# Side-chain changes in a nanobody against a Lentisphaera CoA-binding protein

The site on this CoA-binding domain-containing protein from Lentisphaera poses a mixed chemical problem. Nonpolar side chains in its helices and loops lie among acidic and basic ones, so a binder must cover the former without stranding the charges. Nothing here was measured: all structures and effects on binding are model predictions.

Target sequence: MKTTLIIGATPRPSSYANKAMLELEEHGHKTLLYNPLGRAIDDRKIHTEIAQISEPVDTITLYVRPARLQPIVEELIALKPKRIIFNPGTEDADIMQSFKDSEIEALEACTLVMLRTGQY

Starting nanobody sequence: EVQLVESGGGLVQPGGSLRLSCAASDYDLSDGIDGWYRQAPGKGREFVAAINPEGFTMYADSVKGRFTISRDNSKNTVYLQMNSLRAEDTAVYYCAAFPMDRRGLSYWGQGTQVTVSS

Structure prediction before any mutation:
């Protein structure tokens, strides 16, 4: 079980972030959901600020563009996850280096592919 | 009935190349995640490579830079180009498909043997 923080959680069923949330839960992983817009996803708790997260985080998975990520990079580093996953379209070399410099494994990967193929 | 049929396996010398093919019937490979796995004698099945509907690819560390997965949607076929083959690559290679619309469902081929030997 790997507690996973989803950056860019959304109620839209067609989004990869929503599909990843559901599949993570079906694989027995605890999900923590972050979106500054705070749109409801059924009965799930949505964090609108990273500071609201007080539980240990094993993995962060990213579903936001680099411009949306940049303002929260230091807060994410402060969570001290073991790894952070840059899903397609979220990659930025300088941002990824900031995580690597803090000894956080930074992966260019697709969370859904990792789950379906047994690589999570 | 969904069928995945692998072909292209064989005997090859170290450093050689092979191209595996997996043709699907009764299932559109572009509707999910497609992958290659392998199983050497006495070992568990091992992930090799995968491709998703948008064309994003992933590889096991042991094959990165040597193997390339691709899909031709017009032929409903997924490929594995294997270069710089090593003895450790000897295995039965299986094609797998994971439909995006059904979590937990997978389809598998019967496998094709790849043997890397002098």
């Amino acid at each position: 079980m790997k507690t996973t923080l989803i950056i860019g959680a959304t109620p839209r069923p067609s989004s990869y972030a929503n599909k990843a949330m559901l599949e993570l839960e079906e694989h027995g992983h605890k999900t923590l959901l972050y979106n500054p817009l705070g749109r409801a996803i059924d009965d799930r708790k949505i964090h609108t600020e990273i500071a609201q997260i007080s539980e240990p985080v094993d993995t962060i998975t990213l579903y936001v563009r680099p411009a949306r990520l940049q303002p929260i990079v230091e807060e994410l580093i402060a969570l001290k996850p073991k790894r952070i996953i840059f899903n397609p379209g979220t990659e930025d070399a300088d941002i990824m280096q900031s995580f690597k410099d803090s000894e956080i494994e930074a992966l260019e990967a697709c969370t859904l592919v990792m789950l379906r193929t047994g690589q999570y | 009935e969904v069928q995945l049929v692998e072909s292209g396996g064989g005997l090859v010398q170290p450093g050689g190349s092979l191209r595996l093919s997996c043709a699907a019937s009764d299932y559109d490979l572009s509707d999910g995640i497609d992958g290659w796995y392998r199983q050497a004698p006495g070992k568990g099945r091992e992930f090799v490579a995968a491709i998703n509907p948008e064309g994003f690819t992933m590889y096991a560390d042991s094959v990165k830079g040597r193997f390339t997965i691709s899909r031709d949607n017009s032929k409903n076929t997924v490929y594995l180009q294997m270069n710089s083959l090593r003895a450790e690559d000897t295995a039965v290679y299986y094609c797998a498909a994971f439909p995006m619309d059904r979590r937990g469902l997978s389809y598998w081929g019967q496998g094709t043997q790849v043997t890397v030997s002098s």

Numbering is sequential along each chain, without an antibody scheme. Every change is in the nanobody and is compared with the baseline, the best design so far.

Initially, CDR2 meets target Tyr16, Pro88 and the region around Cys110. CDR3 hydrogen-bonds through its backbone to target Arg116 and forms a salt bridge with Glu26, while framework Tyr37 and Phe47 rest against target Thr117.

## Trial 1: Ile33 to Glu

Ile33 to Glu, placed in the baseline, is predicted to shift binding unfavorably. This CDR1 residue keeps target Val113 but exchanges Arg116 for Cys110, and the nanobody moves, losing framework contacts with Thr117. A carboxylate is probably ill suited to these largely nonpolar neighbors.

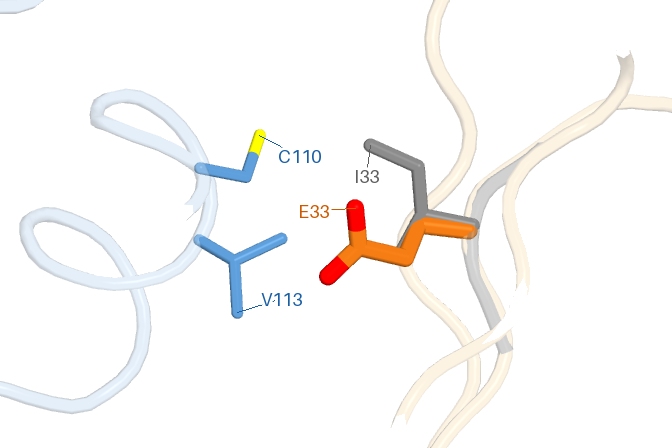
Ile33 to Glu near target Cys110 and Val113, with the old side chain gray, the new one orange and target residues blue. Only one of the repeated predictions is pictured each time, with dashes for its possible hydrogen bonds; the text goes by what most predictions agree on, which may be fewer bonds.

## Trial 2: Leu105 to Phe

Predicted binding strength for the Leu105 to Phe variant seems about level with the baseline. This CDR3 position, previously without steady contact, gains a backbone hydrogen bond to target Arg116. The pose shifts, adding CDR2 contacts but losing framework ones, which may cancel out. The change is not kept.

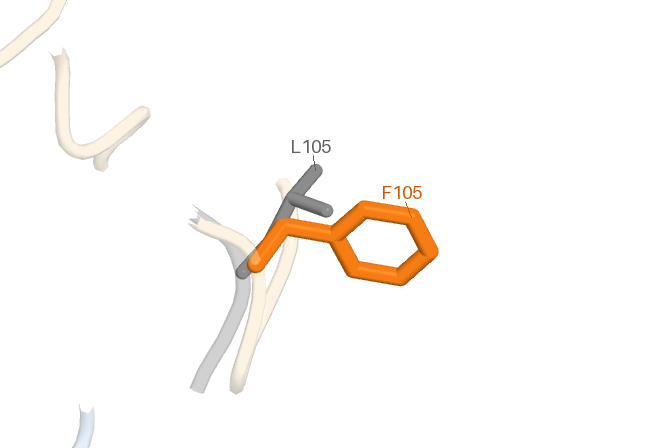
Leu105 to Phe, with no target residue near enough to draw.

## Trial 3: Ala50 to Phe

The Ala50 to Phe change boosts predicted affinity. In CDR2, alanine only grazes target Val113 and Thr117, whereas the ring packs against Pro88, Ala109 and Cys110. The nanobody repositions, giving up some framework contacts as its Met58 reaches target Pro88 and Glu91. Covering this nonpolar patch probably explains the gain, and Phe50 enters the baseline.

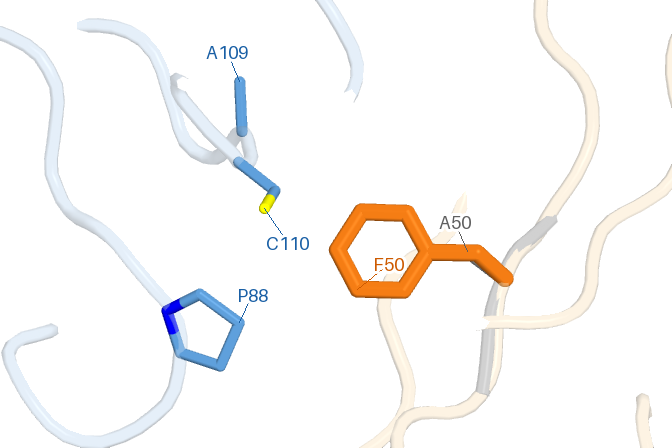
Ala50 to Phe beside target Pro88, Ala109 and Cys110.

## Trial 4: Phe56 to Tyr

Phe56 to Tyr shifts computed binding favorably and is carried forward. Both rings lie against the target loop at Pro88 and Gly89, so the contacts do not explain the improvement. The hydroxyl may suit the polar surroundings of this CDR2 position.

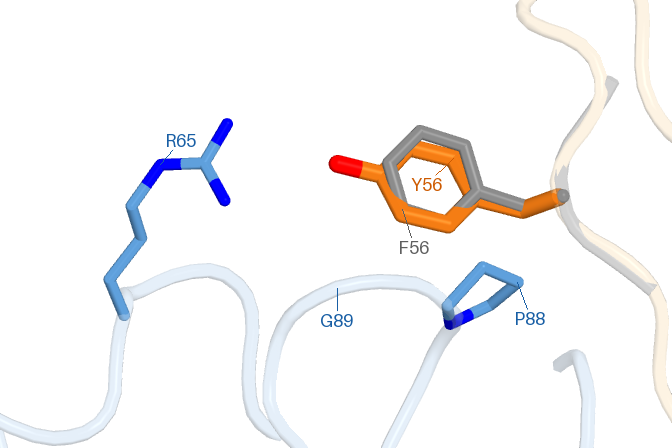
Phe56 to Tyr near target Arg65, Pro88 and Gly89.

## Trial 5: Tyr56 to Asp

With Tyr56 changed to Asp, predicted binding is weaker than the baseline's. Aspartate retains target Pro88, loses Gly89 and forms no salt bridge with nearby Arg65. A broad ring appears to cover this loop better than a short acid.

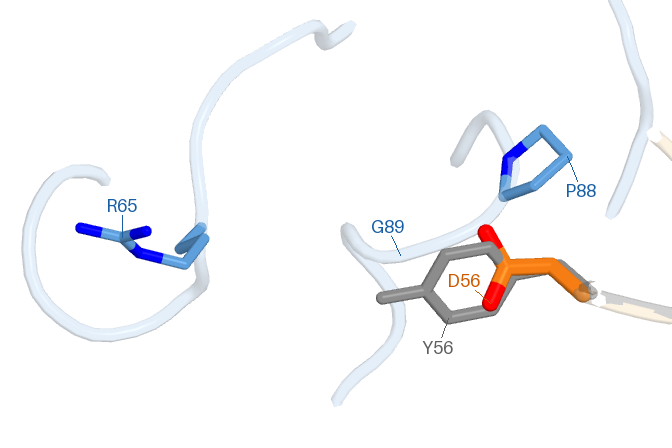
Tyr56 to Asp near target Arg65, Pro88 and Gly89.

## Trial 6: Phe50 to Ala, Arg103 to Ser, Ser106 to Lys

Together, Phe50 to Ala, Arg103 to Ser and Ser106 to Lys severely compromise predicted affinity. Packing by position 50 disappears and the original framework contacts return. In CDR3, Ser103 hydrogen-bonds to target Glu23 and Glu26 but lacks arginine's salt bridge and packing, while position 106 still only brushes Arg116. Trial 3 suggests that removing the ring accounts for some of the loss.

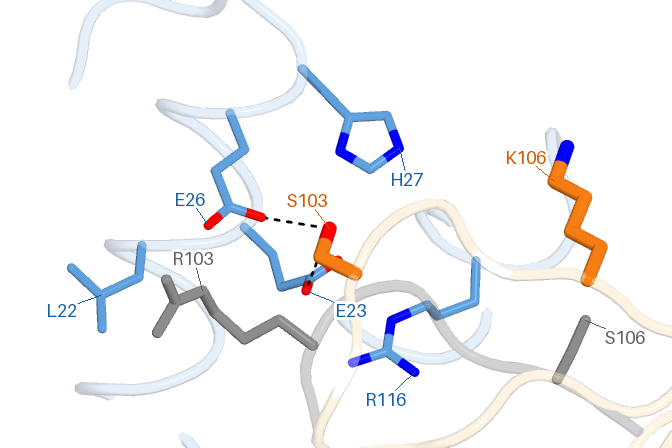
Arg103 to Ser and Ser106 to Lys with target Leu22, Glu23, Glu26 and Arg116.

## Trial 7: Ile33 to Tyr, Arg102 to Ser, Leu105 to Gln

Ile33 to Tyr, Arg102 to Ser and Leu105 to Gln jointly shift predicted binding unfavorably. Tyr33 adds target Tyr16, Pro88 and Cys110 to its Val113 contact, and nanobody Asp101 pairs with target Lys19. Position 102 loses its backbone bond to Arg116, while position 105 keeps the one it makes in this baseline. More contacts do not ensure a better design, and no single cause can be identified.

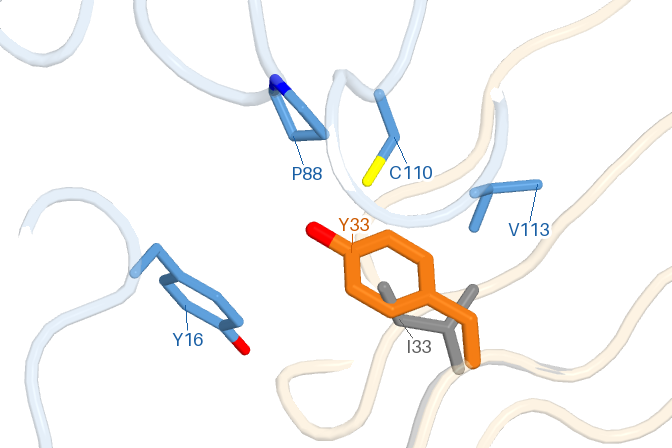
Ile33 to Tyr among target Tyr16, Pro88, Cys110 and Val113.

## Trial 8: Phe50 to Tyr, Leu105 to Asp, Ser106 to Glu

Modelled binding for the variant with Phe50 to Tyr, Leu105 to Asp and Ser106 to Glu is far below the baseline. Tyr50 leaves target Pro88 and Ala109, lying on Cys110 and Val113 instead. Neither new acid forms a salt bridge with Arg116, and CDR3 loses backbone bonds to Arg116 and Glu23, although Tyr56 gains a hydrogen bond to target Arg65. Either the displaced ring or the added charge could be responsible.

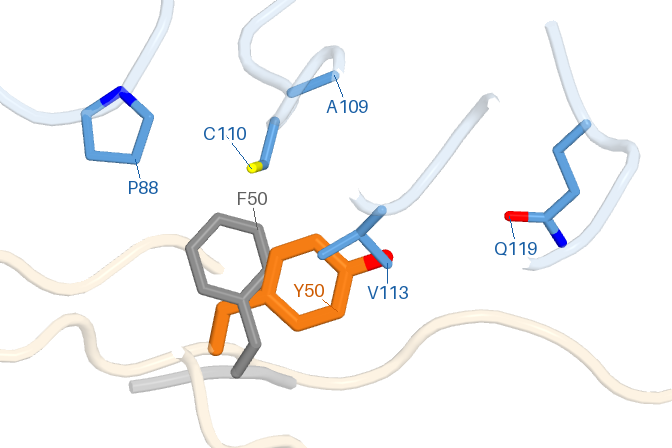
Phe50 to Tyr with target Pro88, Ala109, Cys110 and Val113.

## Trial 9: Met58 to Arg

The Met58 to Arg change sharply reduces predicted affinity. In CDR2, methionine spans target Asn87, Pro88, Glu91, Glu108 and Ala109. Arginine makes a salt bridge with Glu91 but loses Asn87 and Ala109. The ion pair apparently cannot repay the lost packing and the cost of stripping water from the charge.

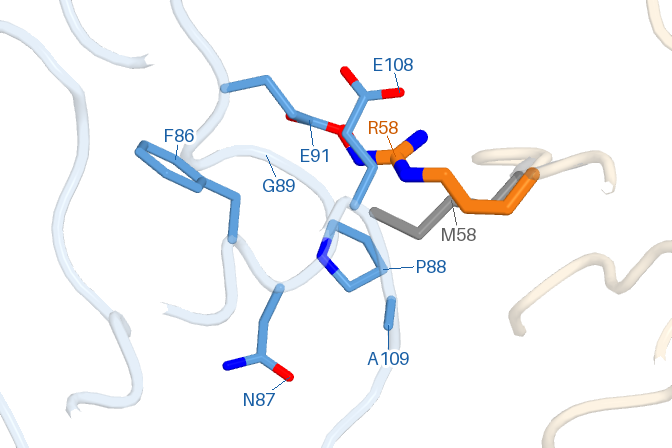
Met58 to Arg with target Asn87, Pro88, Glu91, Glu108 and Ala109.

## Trial 10: Glu54 to Arg

Placing Glu54 to Arg in the baseline is expected to weaken binding greatly. This CDR2 glutamate packs against target Tyr16 and hydrogen-bonds to it, whereas arginine finds no stable contact. The tyrosine seems to need a well-placed hydrogen-bond acceptor.

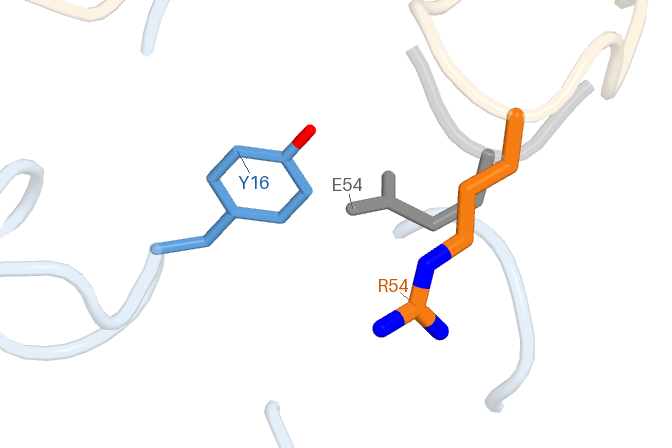
Glu54 to Arg beside target Tyr16.

## Trial 11: Asn52 to His, Tyr56 to Arg, Arg102 to Ser

The variant combining Asn52 to His, Tyr56 to Arg and Arg102 to Ser is predicted to bind much more weakly. In CDR2, His52 packs against target Tyr16 and Pro88, which asparagine only skims. Arg56 retains the loop contacts but approaches target Arg65, making repulsion a plausible contributor. As in trial 7, position 102 loses its Arg116 bond and Asp101 pairs with target Lys19.

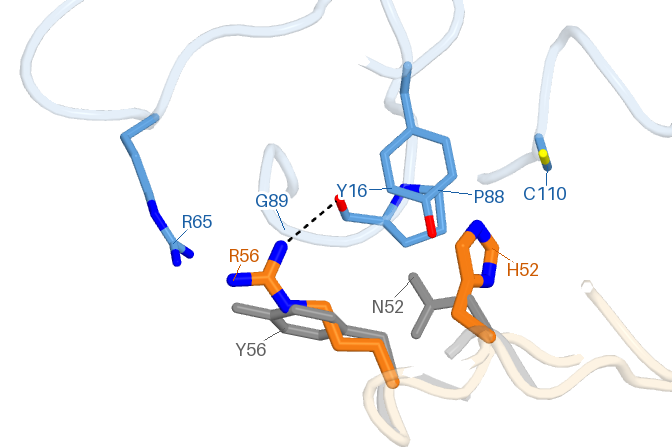
Tyr56 to Arg and Asn52 to His with target Tyr16, Arg65, Pro88 and Gly89.

## Trial 12: Pro53 to Tyr, Pro99 to Met, Leu105 to Val

Pro53 to Tyr, Pro99 to Met and Leu105 to Val heavily compromise computed affinity. No reliable pose emerges, so new contacts cannot be described. In the baseline, Pro53 grazes target Tyr16, and the other two residues bond to Arg116 through their backbones. Removing two prolines may loosen CDR2 and CDR3.

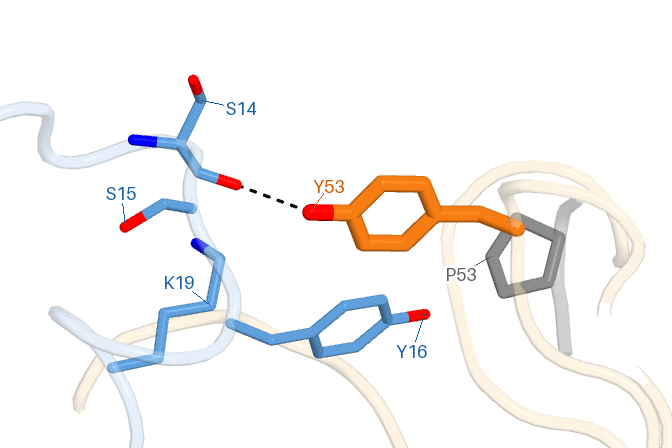
Pro53 to Tyr near target Ser14, Ser15, Tyr16 and Lys19.

## Trial 13: Gly104 to Phe

Gly104 to Phe moves predicted binding in an unfavorable direction. The ring reaches target Glu26 and His27, but glycine's backbone hydrogen bond to Glu23 is lost. Glycine may allow a CDR3 conformation that a bulky residue resists.

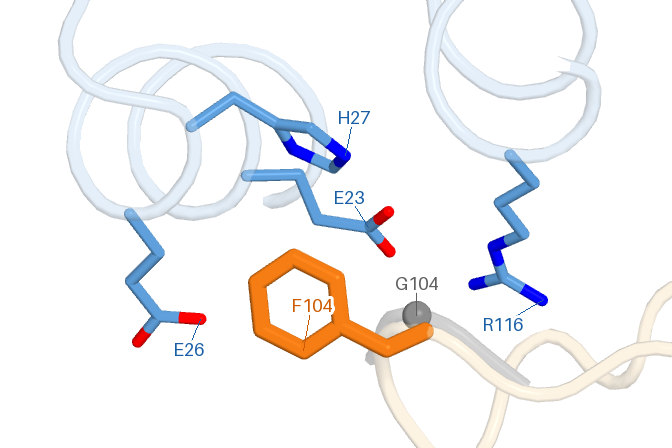
Gly104 to Phe near target Glu23, Glu26 and His27.

## Trial 14: Asn52 to Gly

Computed binding strength for Asn52 to Gly falls below the baseline. Asparagine's light contacts with target Tyr16 and Pro88 vanish, and nanobody Glu54 also loses its hold on Tyr16. A side chain at position 52 may therefore help to position its neighbor.

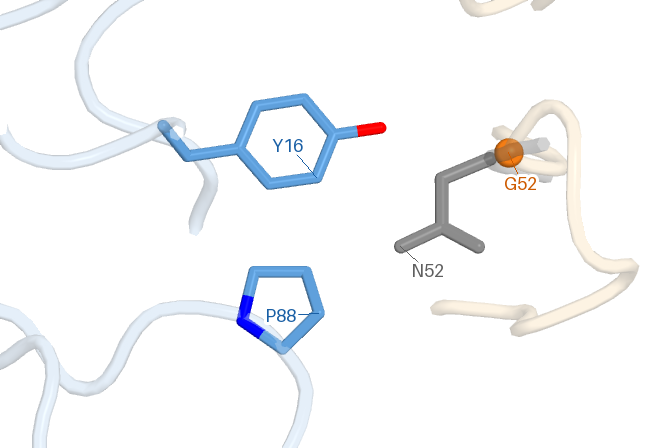
Asn52 to Gly near target Tyr16 and Pro88.

## Trial 15: Pro99 to Thr

The Pro99 to Thr change lowers predicted affinity. Threonine preserves the backbone bond to target Arg116, but Arg102 loses its own, and Arg103 stops packing against target Leu22 and Glu23. These indirect losses suggest that proline shapes CDR3.

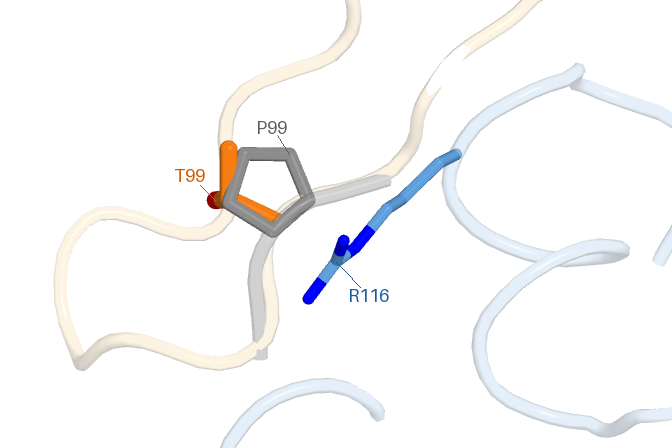
Pro99 to Thr beside target Arg116.

## Trial 16: Tyr56 to Ile, Phe98 to Trp, Pro99 to Trp

Introducing Tyr56 to Ile, Phe98 to Trp and Pro99 to Trp shifts predicted binding very unfavorably, and the placement of the nanobody becomes uncertain. Baseline Phe98, in CDR3, fits against target Val113, Arg116 and Thr117. Two adjacent tryptophans might crowd this helix, although the ring at 56 and the proline are also gone.

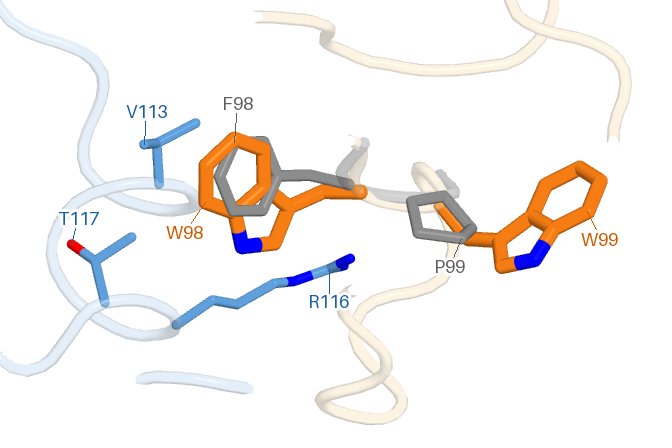
Phe98 to Trp and Pro99 to Trp, overlaid on the earlier pose, with target Val113, Arg116 and Thr117.

## Trial 17: Asp28 to Thr, Asn52 to Ile, Leu105 to Phe

With Asp28 to Thr, Asn52 to Ile and Leu105 to Phe, predicted binding is stronger than the baseline's, and all three are kept. Position 28, in CDR1, makes no steady contact before or after. Ile52 packs against target Pro88, and position 105 retains its backbone bond to Arg116, while Arg102 loses its own. Nonpolar packing by isoleucine is a plausible cause but is not isolated. Phe105 alone was roughly neutral in an earlier background.

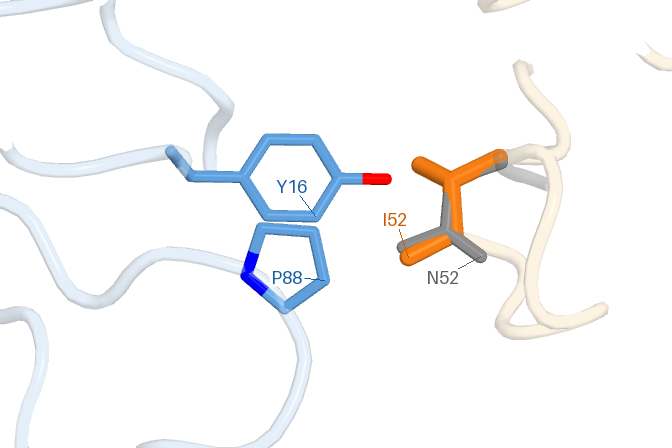
Asn52 to Ile near target Tyr16 and Pro88.

## Trial 18: Glu54 to Thr, Phe98 to Tyr, Phe105 to Leu

Glu54 to Thr, Phe98 to Tyr and Phe105 to Leu together cut predicted affinity steeply. Thr54 loses the hydrogen bond to target Tyr16, Tyr98 keeps only Arg116, and Leu105 has no lasting contact. The pose shifts, drawing Phe50 off its nonpolar patch toward target Thr117. Several anchors weaken at once, so their shares cannot be separated.

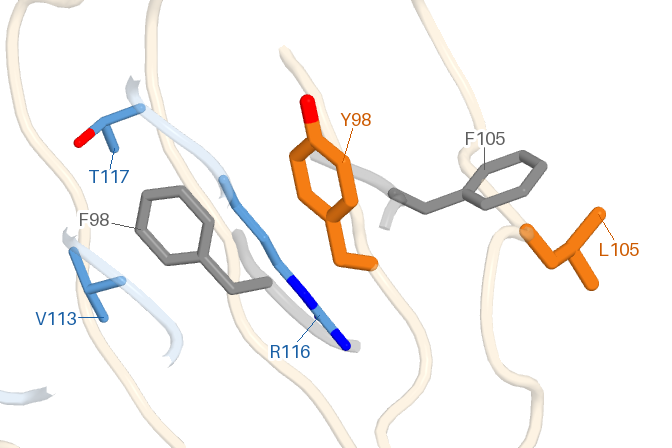
Phe98 to Tyr and Phe105 to Leu with target Val113, Arg116 and Thr117.

## Trial 19: Pro53 to Ile, Pro99 to Leu, Gly104 to Glu

Pro53 to Ile, Pro99 to Leu and Gly104 to Glu are predicted to weaken binding greatly, leaving no dependable pose. In the baseline these residues graze target Tyr16 and make backbone bonds to Arg116 and Glu23, respectively. Disturbed loop geometry would fit trials 13 and 15, and Glu104 may also be repelled by the target's glutamates.

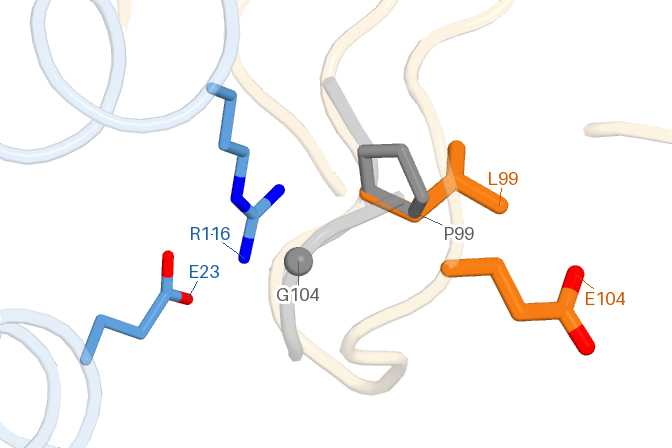
Pro99 to Leu and Gly104 to Glu with target Glu23 and Arg116.

## The final design

The best design comes from trial 17 and carries Asp28 to Thr, Ala50 to Phe, Asn52 to Ile, Phe56 to Tyr and Leu105 to Phe. Its interface is confidently modelled, and its predicted binding is far better than that of the starting nanobody.

Final sequence: EVQLVESGGGLVQPGGSLRLSCAASDYTLSDGIDGWYRQAPGKGREFVAFIIPEGYTMYADSVKGRFTISRDNSKNTVYLQMNSLRAEDTAVYYCAAFPMDRRGFSYWGQGTQVTVSS

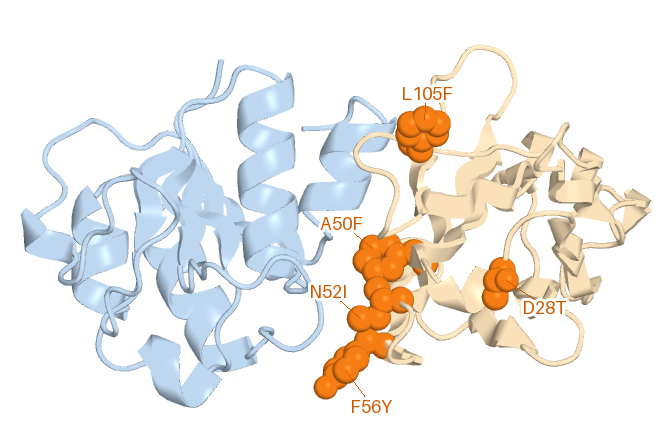
The final complex, with the target pale blue, the nanobody pale orange and side chains that differ from the start as orange spheres.

## What the predictions favor

The predictions favor uncharged CDR2 side chains over target Pro88, Gly89, Ala109 and Cys110: phenylalanine at 50, tyrosine at 56, methionine at 58 and, less certainly, isoleucine at 52. Nanobody Ile33 and Phe98 extend this nonpolar cover to target Val113.

The favored polar contacts are specific. Nanobody Glu54 hydrogen-bonds to target Tyr16, while Arg103 and Lys64 pair with target Glu26 and Glu108, respectively, although neither salt bridge was tested alone. CDR3 binds target Lys19, Glu23 and Arg116 through its backbone, and appears to need Pro99 and Gly104 to hold its shape.

The predictions argue against charge at 33, 56 or 58, arginine at 54, glycine at 52 and replacement of Pro99 or Gly104. A new salt bridge or added bulk should not be assumed to help when it displaces existing packing or a backbone hydrogen bond.